User: What surface does this nanobody cover on its target, a pyridoxal-dependent decarboxylase from Pseudomonadota, or possibly one domain of it?

Target: NTIGSSEACMLGGMAMKWRWRKRMEAAGKPTDKPNLVCGPVQICWHKFARYWDVELREIPMRPCQLFMDPKRMIEACDENTIGVVPTFG

Starting nanobody: EVQLQASGGGFVQPGGSLRLSCAASGYTDLGPAVGWFRQAPGKEREFVSAILLGFPDSTYYADSVKGRFTISRDNSKNTVYLQMNSLRAEDTATYYCAPGARVRGRGPSESENYWGQGTQVTVSS

Backbone model:
């Protein structure tokens, strides 16, 4: 696999958005306000969110915290959340 | 609107195993995030494990259960499982599964409807 990191973000984000849209359409629900839940992430996810019109919901990390709190990630999700991109831990 | 039902609890000896299930009913899917939490009598509800859809999907475990519990998801059955091995007395609790919040901008609330009834796991000799 020779895809660069920016291309990987785009492909992954598109896959998440497409799967989410299919779920919402099957449920007869609107698809106009998607969001992505993440911790502090690489610039490529900010680019993905901008290009694909996805709200980026960034969960801040406390000083000395190495991993996102899973409870806070779960709490940030709603039915319009296309996926979660955690900070690498 | 979303109903997740936890099941599979029971009585087990220390060192034993149980498999919990968390299923969405009816038309509703599980959504992008499912977590397992537990609460022993007189204690606060604590995080156990989570599976989050992503690219790739991510799994998380509380330190107290790492290496003993495994979370998995079967989208064809709309179900999340928690395989619990090497059970200890301190794992005794009511186990709850919860989705990500379904209301805009809100996480899991203190609402009892969000948590449901849970399933009791008792580890005792």
């Amino acid at each position: 696999n020779t895809i660069g990191s920016s291309e990987a973000c785009m492909l992954g984000g598109m896959a998440m958005k497409w799967r989410w849209r299919k779920r919402m359409e099957a449920a007869g629900k609107p698809t106009d306000k998607p969001n992505l839940v993440c911790g502090p992430v690489q610039i490529c996810w900010h680019k993905f969110a901008r290009y694909w019109d996805v709200e980026l919901r960034e969960i801040p990390m406390r000083p000395c915290q190495l991993f996102m709190d899973p409870k806070r990630m779960i709490e940030a999700c709603d039915e319009n959340t296309i996926g979660v991109v955690p900070t690498f831990g | 609107e979303v109903q997740l039902q936890a099941s599979g609890g029971g009585f087990v000896q220390p060192g034993g195993s149980l498999r919990l299930s968390c299923a969405a009913s009816g038309y509703t899917d599980l959504g992008p995030a499912v977590g397992w939490f537990r609460q022993a009598p007189g204690k606060e509800r604590e995080f156990v494990s989570a599976i989050l859809l992503g690219f790739p999907d991510s799994t998380y475990y509380a330190d107290s259960v790492k290496g003993r519990f495994t979370i998995s998801r079967d989208n064809s059955k709309n179900t999340v499982y928690l395989q619990m091995n090497s059970l200890r007395a301190e794992d005794t609790a009511t186990y709850y599964c919860a989705p990500g919040a379904r209301v805009r901008g809100r996480g899991p609330s203190e609402s009892e409807n969000y948590w449901g009834q849970g399933t009791q796991v008792t580890v005792s000799s």

Model: Numbering each chain sequentially, it covers the target's helical Pro70, Met73, Ile74 and Glu75, the loop residues Cys77, Thr81 and Val84, and Gly12, Arg19 and Arg23. All three CDRs and some framework residues take part. Every structure and outcome here is a computed prediction, and none comes from an experiment.

User: The first step changes the binder's Gly35 in CDR1 and Pro99 in CDR3, which both graze target Ile74. Is Gly35Tyr with Pro99Gly likely to hurt binding?

Model: Yes, it likely does, and no reliable pose emerges. Tyrosine may crowd the interface, or glycine may loosen CDR3, but the two effects can't be separated. The starting design remains the current lead.

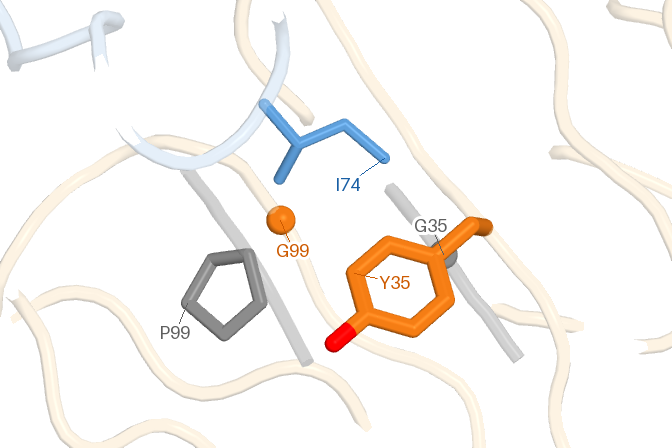
Gly35Tyr and Pro99Gly by target Ile74, with old side chains gray, new ones orange and target residues blue. These views use one predicted model apiece and draw its polar contacts as dashes; the text counts only contacts that most of the models share.

User: CDR3's Gly107 brushes target Glu75. Does Gly107Phe gain or lose affinity?

Model: Likely neither. The ring rests against target Lys71 while binder Pro108 leaves Glu75, perhaps an even trade. The change isn't kept.

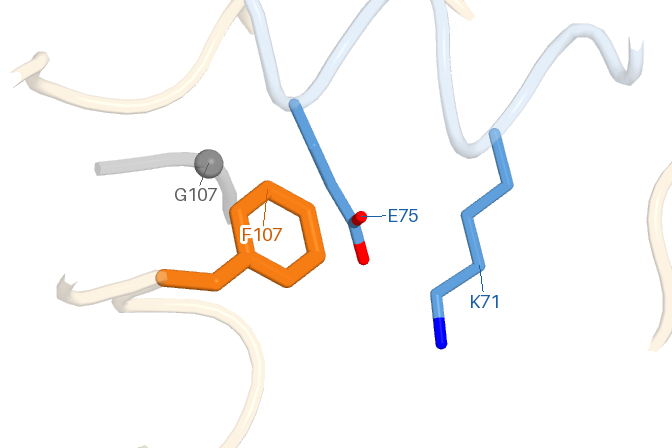
Gly107Phe with target Lys71 and Glu75.

User: CDR2's Leu53 makes a backbone hydrogen bond with target Val84. What's the effect of Leu53Arg?

Model: Positive, as predicted, and this becomes the current lead. Arginine keeps that bond and lies against target Arg23, despite their like charges. Binder Gly54 loses its hydrogen bond to Arg19, but Phe55 gains contact with target Trp45 and a backbone bond to Val84, and Pro56 meets target Pro86. The benefit probably comes from this reseating of CDR2.

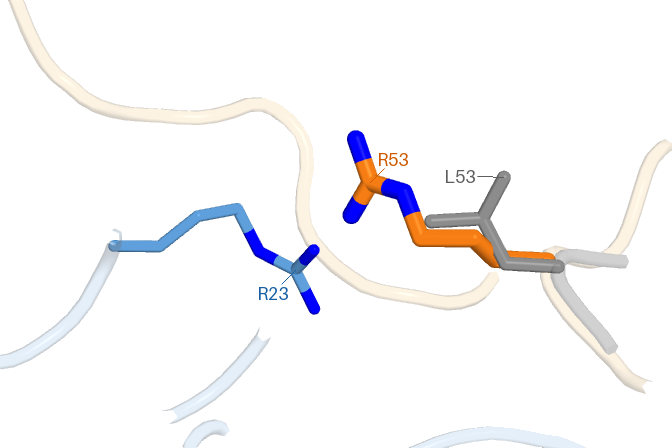
Leu53Arg beside target Arg23.

User: In CDR3, Gly100 skims target Ile74 and Cys77, and Arg104 has no steady contact. Is Gly100Asp with Arg104His a help, a hindrance or neither?

Model: A predicted hindrance, so both are dropped. Histidine contacts target Ile74 and Glu75, while aspartate grazes Cys77, Asp78 and Glu79. Binder Pro32 leaves Cys77, and Arg53 shifts from Arg23 toward Arg19. Adding acid near acidic residues may cost something, though neither change is isolated.

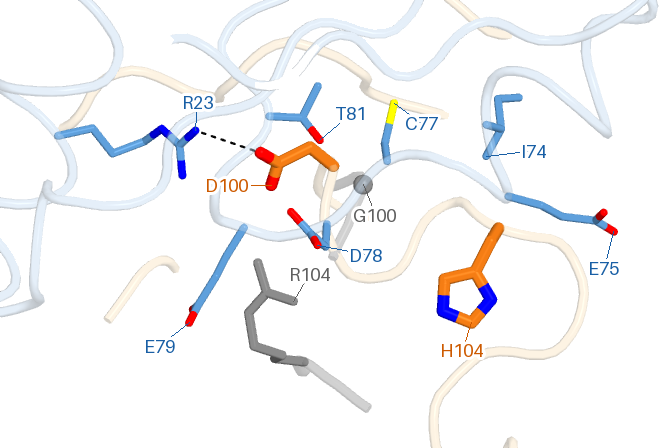
Gly100Asp and Arg104His near target Ile74, Glu75 and Cys77 to Glu79, with the old binder laid onto the new pose.

User: CDR3's Val103 has no steady contact either. Is Val103Ala likely to hurt?

Model: No, the interaction probably stays the same. Alanine also sits clear of the target, and the current lead stands.

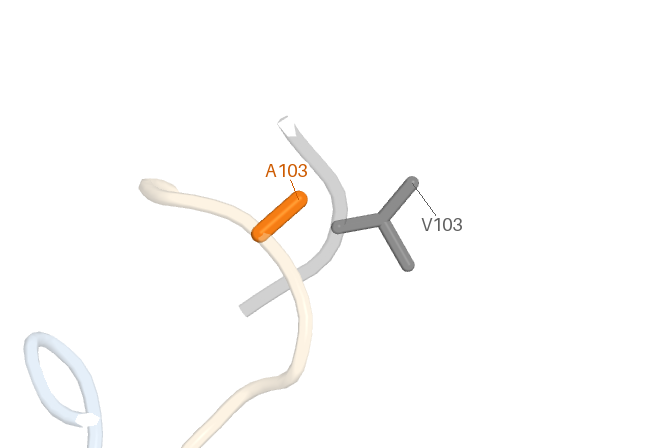
Val103Ala, with no target residue close enough to draw.

User: CDR2's Ser58 makes no lasting contact, and CDR3's Pro108 rests on target Glu75. Does Ser58Arg with Pro108Ser gain or lose affinity?

Model: It likely loses affinity, and is set aside. Ser108 gives up Glu75. Arg58 reaches target Pro86, apparently displacing binder Pro56, and Phe55 loses both Trp45 and its bond to Val84. That disruption could explain the loss.

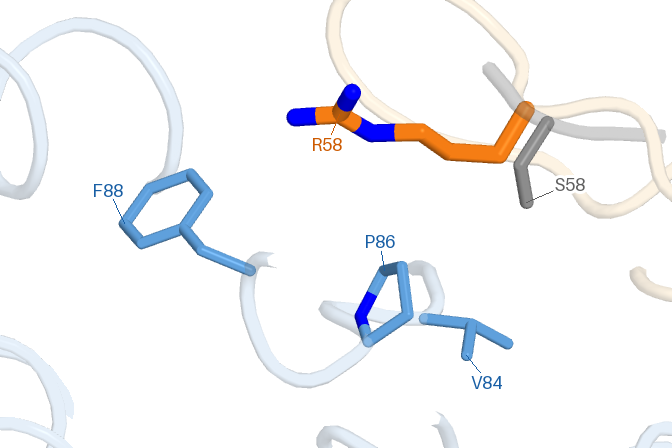
Ser58Arg by target Val84, Pro86 and Phe88.

User: What's the effect of Ser58Leu alone at that same unengaged position?

Model: Negative, by prediction, so serine stays. Leucine touches target Val84 and Pro86. Binder Phe55 picks up Ala15, but it and Pro56 lose the same contacts as with arginine. Two chemically different residues disturb the loop alike, suggesting that bulk is the problem.

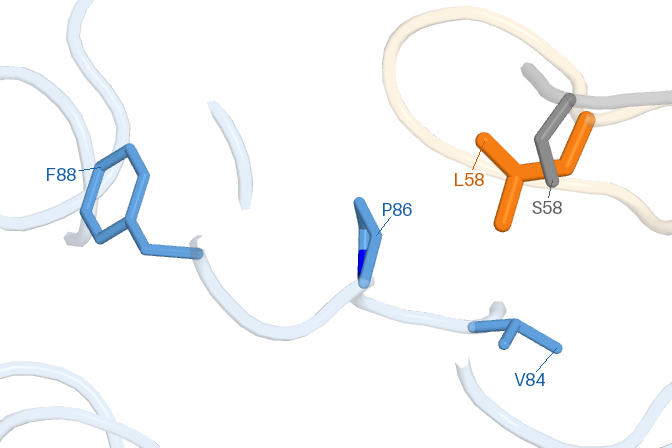
Ser58Leu by target Val84, Pro86 and Phe88.

User: And your verdict on Pro108Ser alone, replacing the proline on target Glu75?

Model: Neither help nor hindrance in the predictions, and it isn't kept. The Glu75 contact disappears and seems dispensable, which points to Ser58Arg as the cause of that pair's loss.

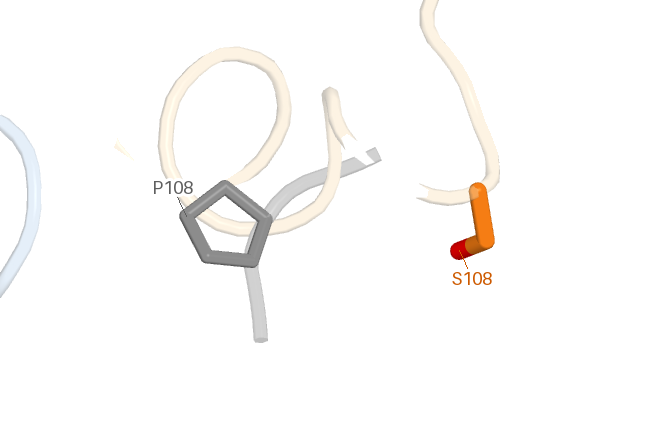
Pro108Ser, with the old binder laid onto the new pose and no target residue close enough to draw.

User: CDR2's Leu52 sits against target Met73 and Val84. Is Leu52Ser likely to hurt?

Model: No, it should actually help, and it joins the current lead. Serine keeps both contacts. Binder Ala33 moves from Ile74 and Cys77 to Met73, and Ala101 loses its backbone bond with Cys77. A smaller residue may let the binder settle more comfortably, though the contacts alone don't explain the gain.

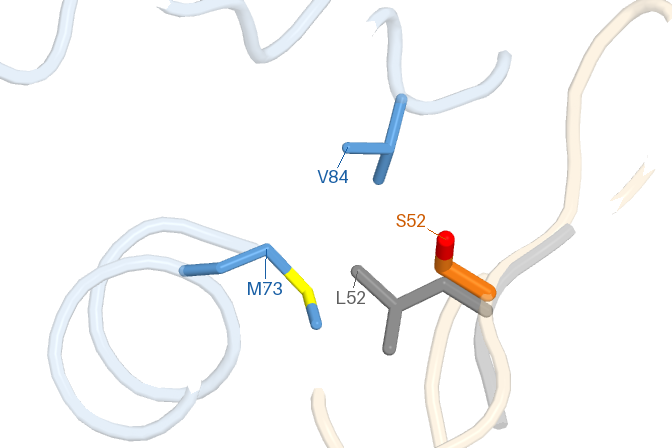
Leu52Ser against target Met73 and Val84.

User: With Ser52 now on those two residues, does Ser52Asp gain or lose affinity?

Model: It likely loses a great deal, with no dependable pose, and serine stays. Burying a charge against nonpolar methionine and valine is probably far costlier than placing a hydroxyl there.

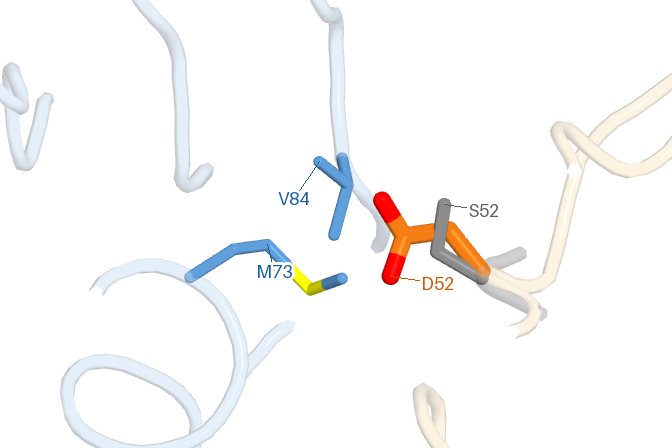
Ser52Asp by target Met73 and Val84, with the variant laid onto the earlier pose.

User: Gly35 still just grazes target Ile74. What's the effect of Gly35Tyr by itself?

Model: Strongly negative in the prediction, and it is discarded. The binder finds no convincing placement even with Pro99 intact, probably because there is no room for a ring here.

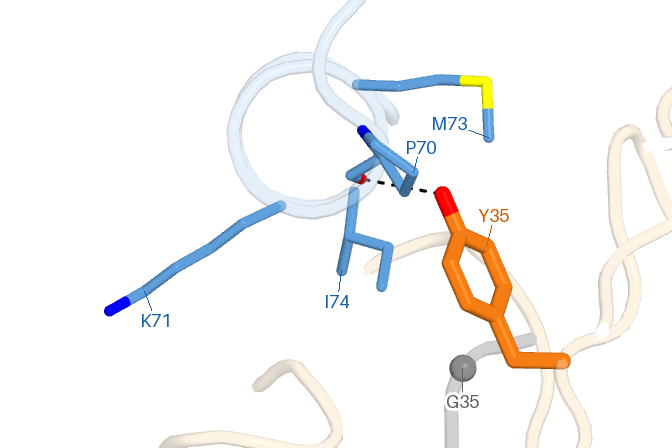
Gly35Tyr near target Pro70, Lys71, Met73 and Ile74.

User: Nearby in CDR1, Ala33 contacts target Met73. Is Ala33Tyr a help or a hindrance?

Model: A major predicted hindrance, again without a trustworthy pose, so alanine stays. This stretch of CDR1 seems to lie too close to the target helix for a large side chain.

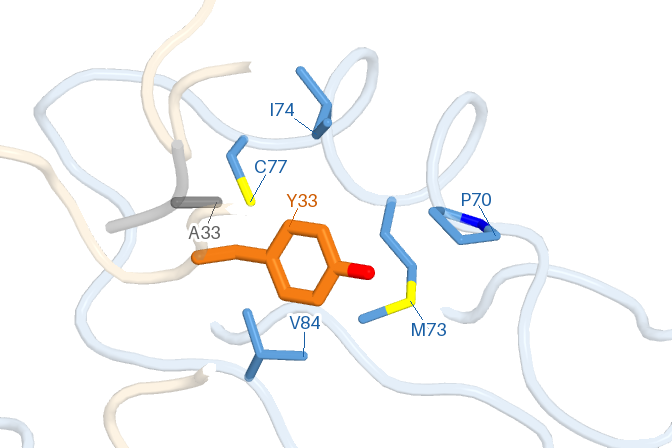
Ala33Tyr near target Met73, Ile74 and Cys77.

User: CDR3's Ala101 skims target Cys77, Asp78 and Glu79, while Val103 has no steady contact. Is Ala101Leu with Val103Ala likely to hurt?

Model: No, it should help, and both enter the current lead. Leu101 lies against Glu79, perhaps along its nonpolar stem, Ala103 brushes Asp78, and binder Ala33 leaves Met73. Val103Ala was neutral in an earlier design, so leucine is the likelier contributor, though it isn't tested alone.

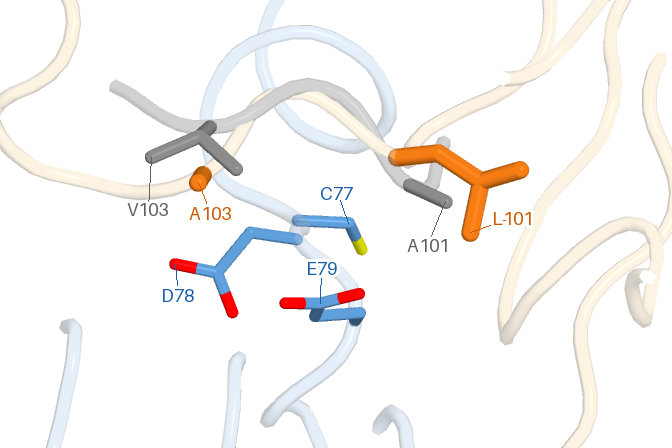
Ala101Leu and Val103Ala by target Cys77, Asp78 and Glu79.

User: CDR2's Gly54 lightly touches target Met16, Gly83 and Val84. Does Gly54Ala gain or lose affinity?

Model: It likely loses heavily, with no credible pose, so glycine stays. Even a methyl may not fit between the two residues bonded to Val84, or the loop may need backbone angles that favor glycine.

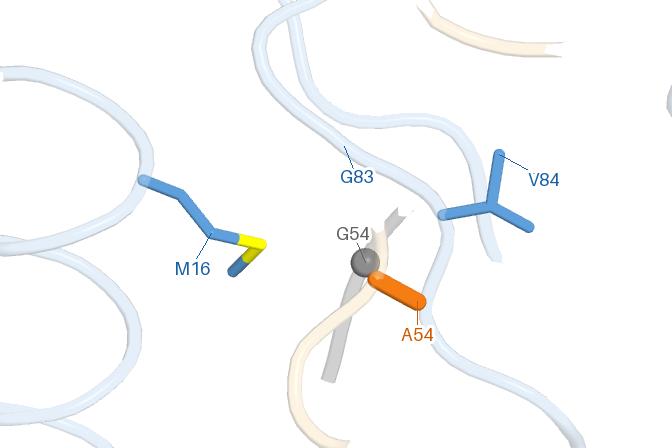
Gly54Ala by target Met16, Gly83 and Val84.

User: CDR3's Arg102 brushes target Glu75, Cys77 and Asp78. Arg102Asn?

Model: Neutral, as modelled, and it isn't adopted. Asparagine still grazes Cys77 and Asp78, so the positive charge seems to add little despite the acids nearby.

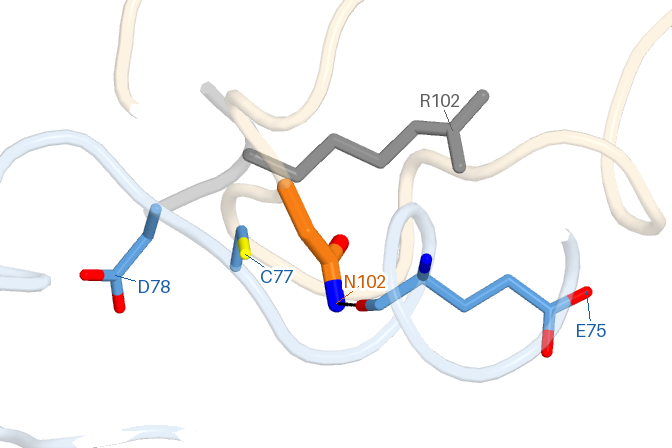
Arg102Asn near target Glu75, Cys77 and Asp78.

User: Arg53 lies against target Arg23 and bonds to Val84's backbone. What's your verdict on Arg53Tyr?

Model: A predicted hindrance, so arginine stays. Tyrosine keeps the backbone bond but rests on target Arg19, while binder Asp29 contacts Arg23. Removing the like-charge pairing brings no net benefit. Arginine's long, flexible chain may fit better than leucine or tyrosine.

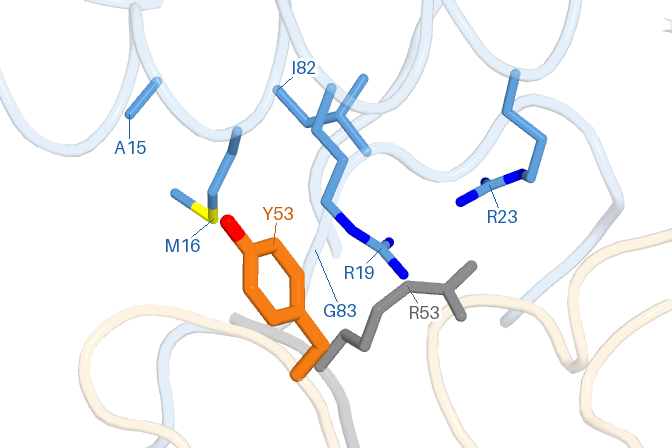
Arg53Tyr near target Met16, Arg19 and Arg23.

User: Gly35 grazes target Ile74, and CDR2's Phe55 contacts Gly12, Met16 and Trp45 while bonding to Val84's backbone. Is Gly35Ile with Phe55Leu likely to hurt?

Model: Yes, likely severely. No reliable pose emerges, and neither is kept. Isoleucine may crowd position 35 as tyrosine seems to, and leucine may fill the ring's place poorly, but either could be responsible.

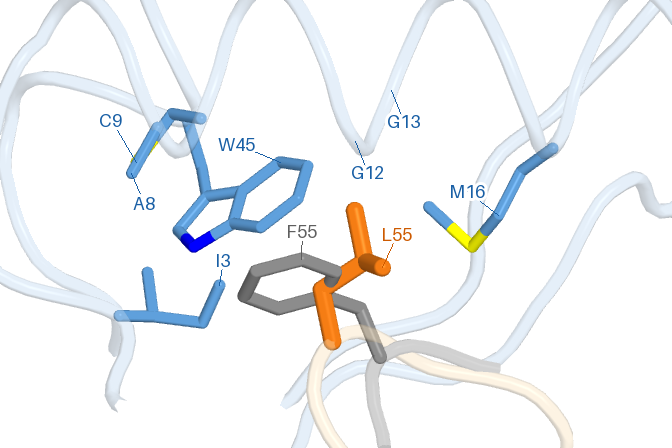
Phe55Leu near target Gly12, Met16 and Trp45.

User: Which design is best overall, and what does this target want?

Model: The best carries Leu52Ser, Leu53Arg, Ala101Leu and Val103Ala. It is predicted to bind far better than the start, with moderate confidence in the modelled interface.

Final nanobody: EVQLQASGGGFVQPGGSLRLSCAASGYTDLGPAVGWFRQAPGKEREFVSAISRGFPDSTYYADSVKGRFTISRDNSKNTVYLQMNSLRAEDTATYYCAPGLRARGRGPSESENYWGQGTQVTVSS

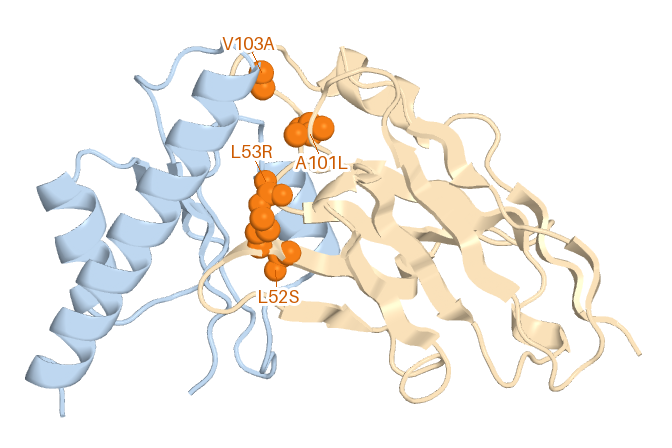
The final complex, with the target pale blue, the binder pale orange and side chains that differ from the start as orange spheres.

The predictions favor a closely fitted CDR2: small, uncharged Ser52 on target Met73 and Val84, Arg53 along Arg23, glycine at 54, and backbone bonds from 53 and 55 to Val84. In the best design, Phe55's ring meets target Gly12, Met16 and Trp45, and Pro56 meets Pro86.

Framework aromatics Phe37, Phe47 and Tyr60 cover the target helix from Pro70 to Ile74, and binder Pro32 covers Cys77 and Thr81, though none of these is varied. In CDR3, leucine at 101 against target Glu79 appears useful, while 102, 103, 107 and 108 tolerate the changes tried.

The predictions disfavor added bulk at binder positions 33, 35, 54 and 58, negative charge at 52, and tyrosine at 53. They reward a new contact mainly when CDR2's fit is left intact.